Mutating a nanobody against a helix-turn-helix transcriptional regulator

The site on this helix-turn-helix transcriptional regulator from Alphaproteobacteria poses a problem of mixed chemistry. Exposed leucines lie among amide side chains, two glutamates and an arginine, so a binder has to cover hydrocarbon without leaving the neighbouring polar groups buried and unpaired. The binder here was a nanobody (VHH) of 122 residues. All structures and outcomes below are model predictions, and experiments could show different effects on binding.

Target sequence: MDEIRAVEILAALGNEKRLQIFRLLVQAGHGGLNIGEIQLQLVIPPSTLAHHISALVKGGLVSQDKIGREIICKAKYETLENVFTFMMDQCCAGVLPLERLNA

Starting nanobody: QVQLQESGGGLVQPGGSLRLSCSASGSDSNFLAMGWYRQALGKQRELVANILRVGITKYIDSVKGRFTISRDNAKNMVYLQMNSLKPEDTAVYFCNAEGYSDDDDTIIESYWGQGTQVTVSS

Predicted starting complex, target first:
Amino acid sequence: MDEIRAVEILAALGNEKRLQIFRLLVQAGHGGLNIGEIQLQLVIPPSTLAHHISALVKGGLVSQDKIGREIICKAKYETLENVFTFMMDQCCAGVLPLERLNA
Amino acid sequence: QVQLQESGGGLVQPGGSLRLSCSASGSDSNFLAMGWYRQALGKQRELVANILRVGITKYIDSVKGRFTISRDNAKNMVYLQMNSLKPEDTAVYFCNAEGYSDDDDTIIESYWGQGTQVTVSS
Repeated sequence: MDEIRAVEILAALGNEKRLQIFRLLVQAGHGGLNIGEIQLQLVIPPSTLAHHISALVKGGLVSQDKIGREIICKAKYETLENVFTFMMDQCCAGVLPLERLNA
Repeated sequence: QVQLQESGGGLVQPGGSLRLSCSASGSDSNFLAMGWYRQALGKQRELVANILRVGITKYIDSVKGRFTISRDNAKNMVYLQMNSLKPEDTAVYFCNAEGYSDDDDTIIESYWGQGTQVTVSS
């Protein structure tokens, strides 16, 4: 992962609605949600939801699969984990990790 | 055609409990969402609780911690466990289900029950 890609991913989450969508998909887990479930839960107009989902897909944060007649959206946790791993590279070179201090 | 039938309403004292049930018939589809709305005398119908097919729930603030929604997808049933009831919970409670139209799977249709009266009073 490079810095430009990391910025693109973080920018995709840098919107209130997109963060709400992503957090809902995280709550749904591995199985994801039908796009209609997202629409109903967040009370978002269909065109607005489609726009935000497209931005999250472009950012590599959401996948969409057509399963039968349904569109299933899933969070791609690995994308976010990779960003945090990139950002935390060489973390605490002068100090111990916080989790060790709290153990 | 889709029919929703509520049960479990009644008269209860403050602090009491009721369990509402709703069955959906006339469709084999798993609804995307099922829920409960209520309408007090002279008020607009308001959401109480909603539950998605995958089990994610949503509640209005005034019932959080007191009401629990659940559903049985295999039986097309939705339930509302109502604990610590207050006089302000007095209303007609309506079952709601939302799912894609049989004719157009881009259209979400909303279906309503007839309502069941819940009265909380001394």

Residues are numbered sequentially along each chain, not by an antibody scheme. On the target, L24, Q27 and A28 lay in a helix, and a loop containing G32, L33 and N34 led into a second helical stretch that included G36, E37, L40 and Q41. R69 sat in another loop, next to E70 in a strand.

In the starting model, the nanobody's CDR1 placed L32 across the beginning of that second helix. Its CDR2 gathered around target E37, with I56 reaching target L24, Q27, A28 and L33. Its CDR3 met target N34, G36, L40 and R69. Each mutant was made from, and compared with, the best design up to that point, called the parent sequence. Mutations always refer to the nanobody.

1. K58F in CDR2 and D105I in CDR3 together gave a large predicted loss. In the parent sequence, K58 made a hydrogen bond to the backbone of target Q41, and D105 formed a salt bridge with target R69. Neither hydrocarbon side chain could supply such an interaction. The mutant could not be placed reliably on the target, so its contacts were unknown, and the loss could not be assigned to either mutation alone.

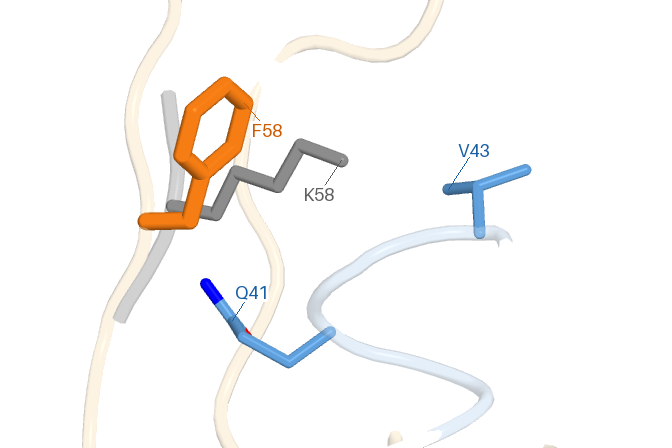
K58F near target Q41 and V43, with the old side chain in gray, the new one in orange and target residues in blue. Here and below, any dashes link polar atoms that lie close in one sampled model; the text follows the consensus of the predictions, so the two can differ.

2. R53A in CDR2, paired with I108L in CDR3, was predicted to be strongly deleterious. R53 had formed salt bridges with target E37 and E70, besides a backbone hydrogen bond to E37, while I108 lay against target G36 and L40. Alanine removed the positive charge, and leucine moved the branch point of a fitted side chain. Either could have mattered, but no trustworthy complex emerged to tell them apart.

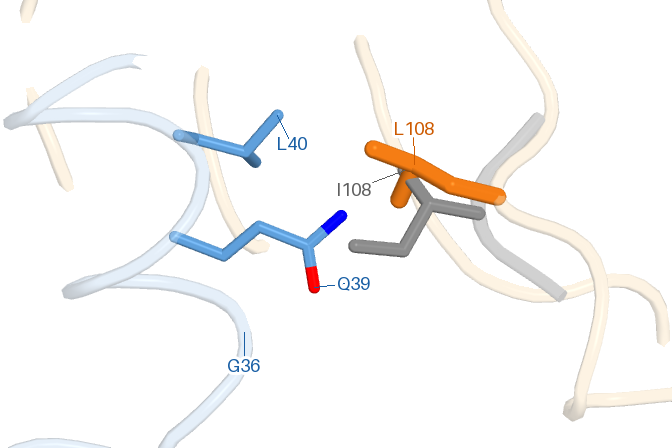
I108L with target G36, Q39 and L40, the mutant laid onto the earlier design's pose.

3. With N50D and L52Q, both in CDR2, the modelled interaction got much weaker. N50 had only grazed target Q41, whereas L52 rested against target E37 and Q41. The pair brought a negative charge toward an acidic region and replaced a hydrophobic contact with an amide. Both are plausible costs, although the mutant's binding geometry was too uncertain to confirm either.

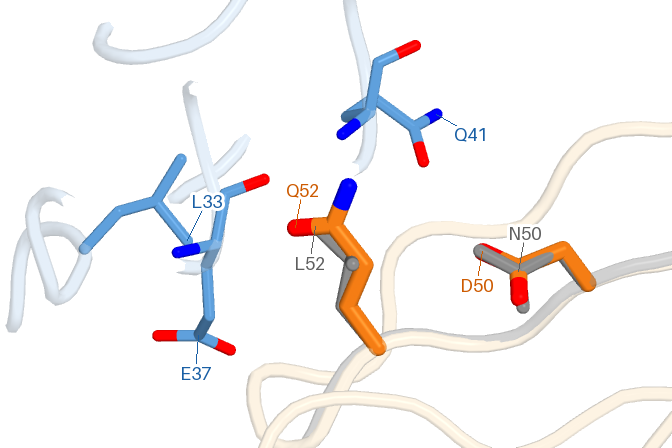
L52Q and N50D with target L33, E37 and Q41, the mutant laid onto the earlier design's pose.

4. L32S, in CDR1, underperformed in silico by a wide margin. The leucine had spanned target N34, G36, E37 and L40, and without it the model found no dependable placement for the nanobody. Because glycine has no side chain, target G36 leaves room for a partner to come close to the helix. Serine probably lacked the size and shape to fill that space.

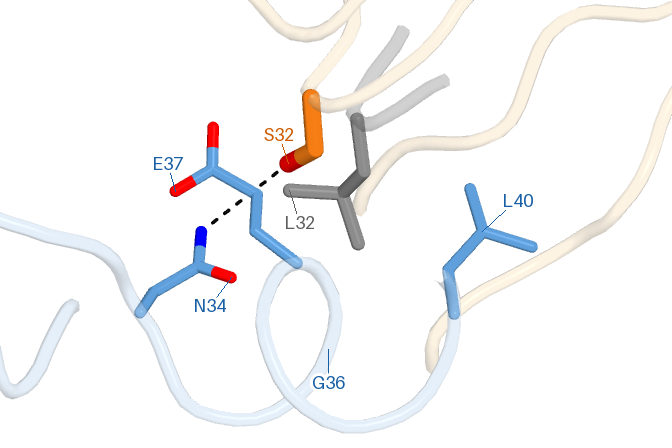
L32S with target N34, G36, E37 and L40.

5. E98N, in CDR3, produced a predicted gain. Both the glutamate and the asparagine touched target L40, so the contacts alone did not explain it. One reasonable inference is that a neutral amide costs less to shield from water beside a leucine than a carboxylate does. E98N became part of the parent sequence.

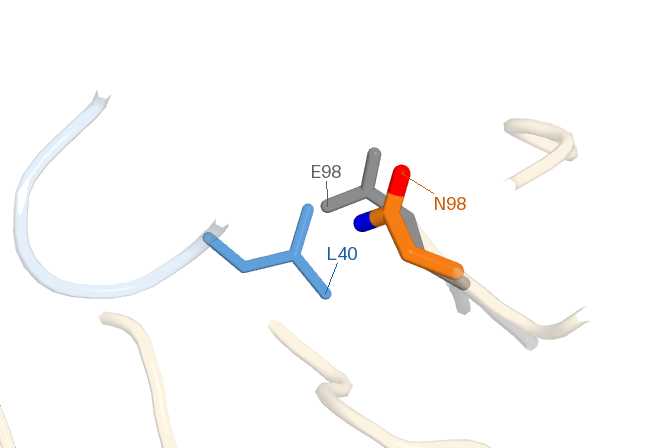
E98N beside target L40.

6. R53Y in CDR2 and I108W in CDR3 were jointly predicted to be very damaging. Tyrosine could not reproduce the arginine's charge pairing with target E37 and E70, and tryptophan was much bulkier than the isoleucine that had fitted against target G36 and L40. The complex could not be modelled with confidence. As in mutant 2, the two positions changed together and their effects could not be separated.

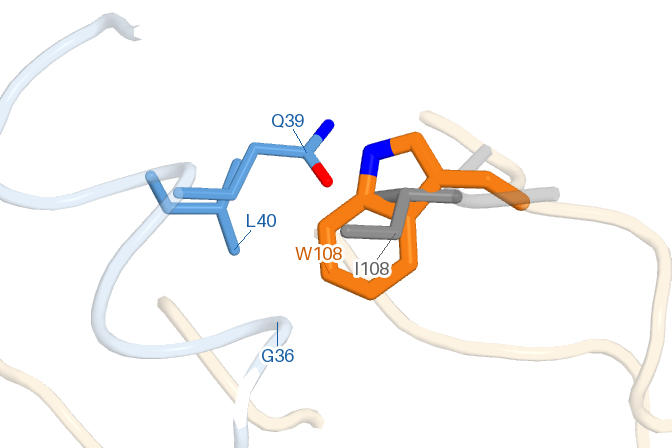
I108W with target G36, Q39 and L40, the mutant laid onto the earlier design's pose.

7. A33I, in CDR1, led to a predicted loss. The alanine had scarcely reached target L40, and isoleucine made real contact with it, while nanobody L52 gained contact with target L33. In CDR3, however, Y100 lost its hydrogen bond to the backbone of target G36, and I108 lost touch with the same glycine. Isoleucine branches right beside the backbone, and that shape may have nudged its neighbours out of position. Added contact at one residue has to be weighed against shifts elsewhere.

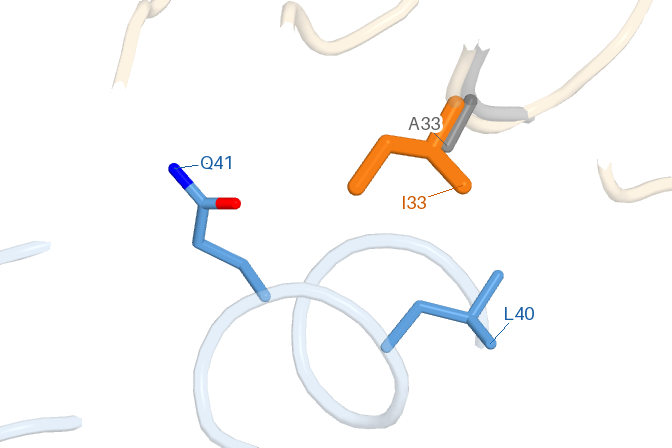
A33I with target L40 and Q41.

8. The modelled interaction became far weaker with L32N in CDR1. Asparagine kept the contact with target E37 but gave up those with N34, G36 and L40. Nanobody R53 also lost its salt bridge to E37. A new hydrogen bond from nanobody N50 to target Q41, and contact between nanobody L52 and target L33, did not compensate. Asparagine roughly resembles leucine in outline, but it apparently could not provide the same close, nonpolar fit.

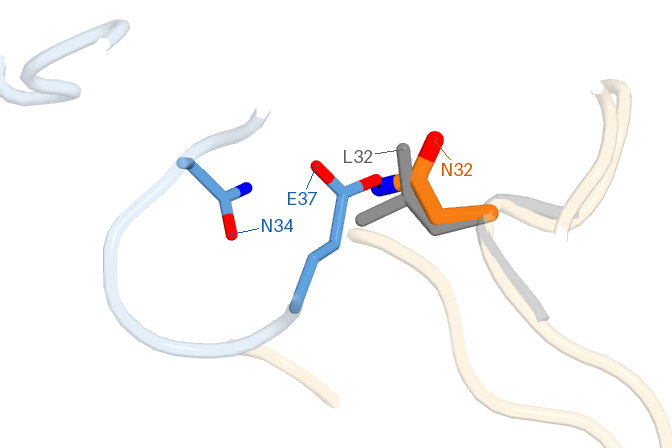
L32N with target N34 and E37, the old binder laid onto the new pose.

9. I108T, in CDR3, caused a large predicted loss and left the nanobody without a credible bound position. Threonine keeps isoleucine's branching but is shorter and carries a hydroxyl, which probably suited the surface of target G36 and L40 poorly. This mutant showed that changing position 108 was enough to disrupt the modelled complex. The losses in mutants 2 and 6 therefore need not have come from R53.

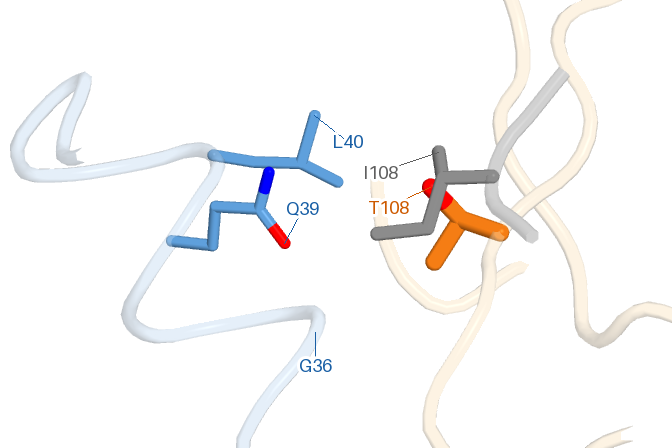
I108T with target G36, Q39 and L40.

10. L52I, in CDR2, was predicted to be neutral. Isoleucine preserved the contacts with target E37 and Q41 and added one with target L33. Elsewhere, nanobody A33 settled against target L40, and nanobody N50 made a hydrogen bond to Q41. These additions brought no clear advantage, suggesting that either aliphatic side chain served here. The parent sequence kept L52.

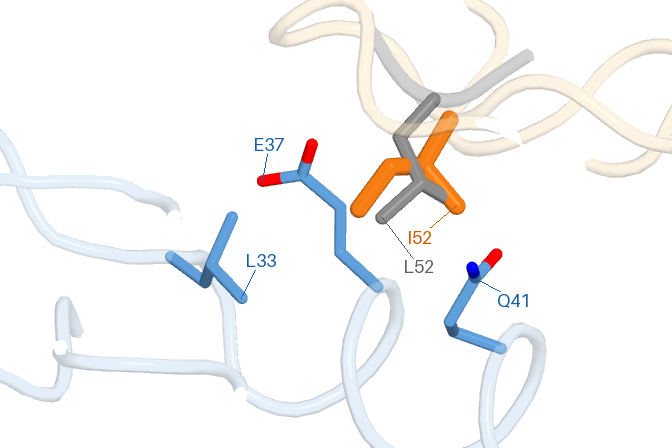
L52I with target L33, E37 and Q41.

11. The combination of K58E in CDR2 and Y100R in CDR3 underperformed severely in silico. K58 had lain along target Q41 and donated a hydrogen bond to its backbone, which a carboxylate cannot do. Y100 had rested on target N34 and made hydrogen bonds to it and to the backbone of G36. Arginine can donate hydrogen bonds but lacks tyrosine's rigid ring. With no reliable model of this complex, the share of each mutation remained unknown.

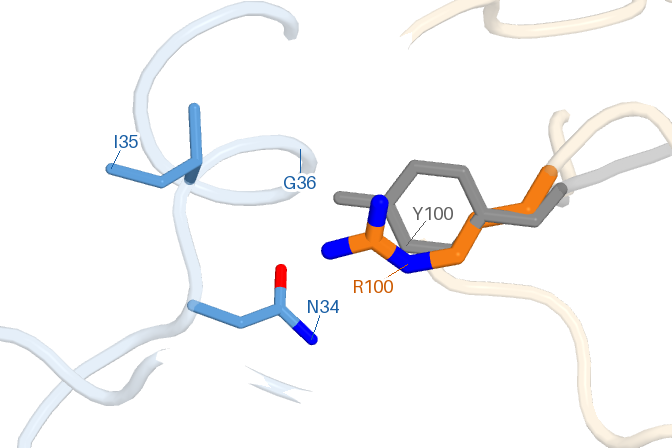
Y100R with target N34, I35 and G36.

12. V54A, in CDR2, was predicted to be beneficial. Alanine retained the backbone hydrogen bond to target E37 but gave up valine's contact with target L33, and nanobody R53 lost its salt bridge to E37. The contacts thus offered no explanation for the gain. Possibly the smaller side chain let the loop settle with less strain, while the bond made through its main chain survived the substitution. V54A joined E98N in the parent sequence.

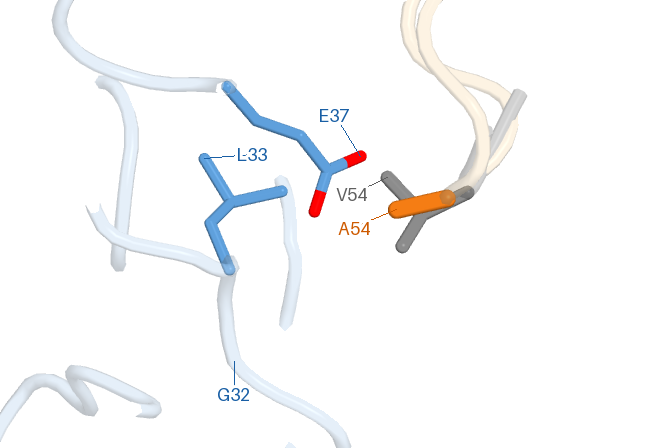
V54A with target G32, L33 and E37.

13. A33L in CDR1 together with D105Y in CDR3 outperformed the parent sequence in silico. The new leucine made firm contact with target L40. Tyrosine exchanged the aspartate's salt bridge with target R69 for a hydrogen bond, and lay against both R69 and E70. An aromatic ring can cover the flat guanidinium group and aliphatic stem of an arginine, which may suit this spot. Nanobody D103 also gained a backbone hydrogen bond to R69, while Y100 lost its bond to target G36. This mutant alone could not apportion the credit, and both mutations were carried forward.

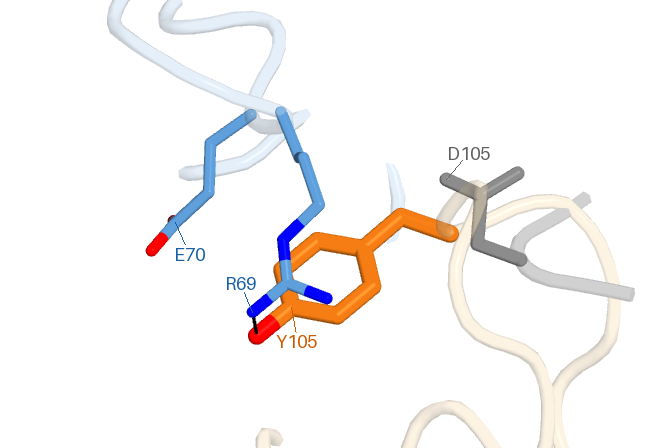
D105Y with target R69 and E70.

14. L33A, which restored the original CDR1 alanine, was predicted to be tolerated, with no clear change. Contact with target L40 dwindled again, and nanobody R53 recovered its salt bridge to target E37. Since the design held up without the leucine, D105Y was the likely source of the preceding gain. Nanobody position 33 seemed sensitive to shape, accepting alanine or leucine although isoleucine had fared worse in an earlier background. The parent sequence retained the leucine.

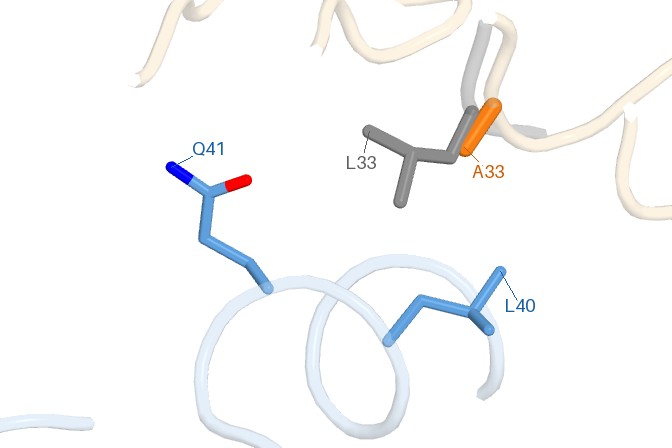
L33A with target L40 and Q41.

15. K58R, in CDR2, left the modelled interaction about as strong as before. Arginine lay along target Q41 and made a hydrogen bond to its backbone, just as lysine had. Both are long, positively charged donors, which probably made them interchangeable here. K58 stayed in the parent sequence.

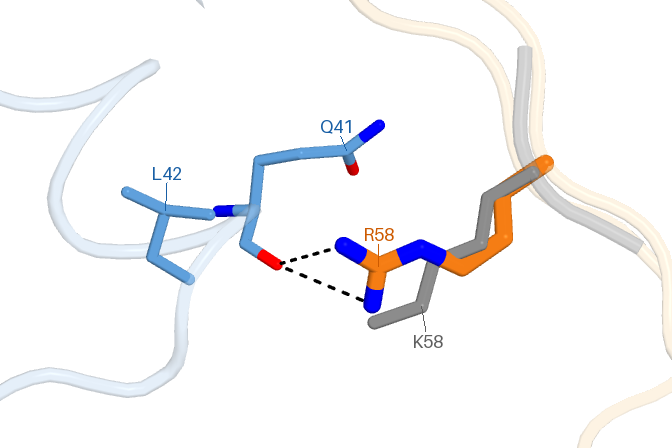
K58R with target Q41 and L42.

16. D103E, in CDR3, brought neither a predicted gain nor a loss. The backbone hydrogen bond to target R69 persisted with glutamate. Lengthening the side chain by a methylene while keeping its charge would be expected to matter little to a main-chain interaction. The mutation was not kept.

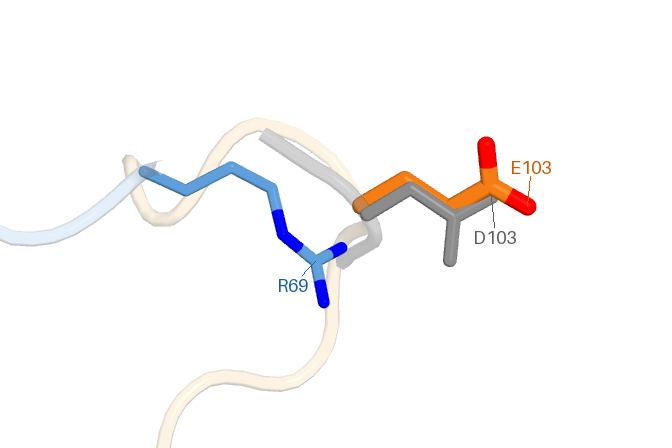
D103E beside target R69.

17. L32I, in CDR1, was predicted to be highly deleterious. Isoleucine still touched target G36, E37 and L40, but no longer reached N34. That seems a small difference for so large an effect, and the contacts may not tell the whole story. Since the two isomers are similarly hydrophobic, this result, along with those for serine and asparagine, pointed to a need for leucine's particular shape. The parent sequence was unchanged.

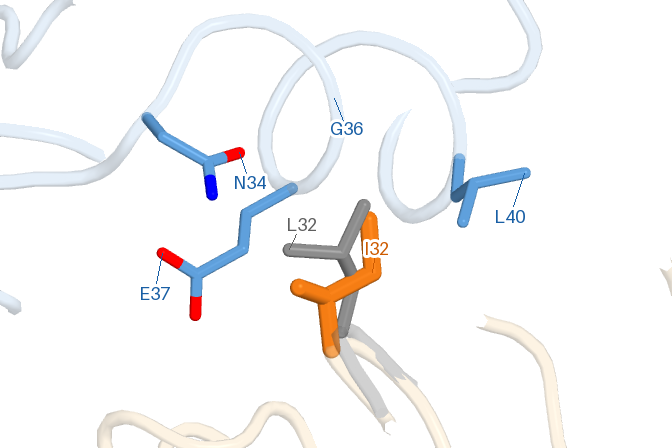
L32I with target N34, G36, E37 and L40.

The best design overall was mutant 13, carrying A33L, V54A, E98N and D105Y. It far outperformed the starting nanobody in silico, and its interface was predicted with confidence.

Final nanobody: QVQLQESGGGLVQPGGSLRLSCSASGSDSNFLLMGWYRQALGKQRELVANILRAGITKYIDSVKGRFTISRDNAKNMVYLQMNSLKPEDTAVYFCNANGYSDDDYTIIESYWGQGTQVTVSS

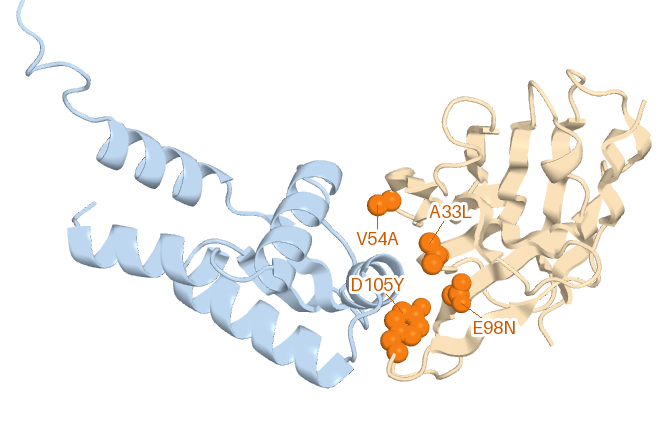
The whole final complex, with the target in pale blue, the nanobody in pale orange and the side chains that differ from the start as orange spheres.

For this target, the predictions favor closely fitted aliphatic side chains over target G36 and L40, specifically leucine at nanobody position 32 and isoleucine at 108. They also favor neutral asparagine over glutamate at 98, a small alanine at 54, and tyrosine at 105 against target R69 and E70. Leucine or isoleucine served at 52, lysine or arginine at 58, alanine or leucine at 33, and either acidic residue at 103.

Nanobody R53 met target E37 and E70, Y100 met target N34, and I56 covered the patch around target L24. They are sensible residues to preserve, although R53 and Y100 were changed only in pairs and I56 was never tested. The predictions argue against replacing L32 even with its isomer, putting a smaller polar residue at 108, or placing isoleucine at 33. More tentatively, they discourage removing the positive donor at 58 or combining an acid at 50 with a polar residue at 52.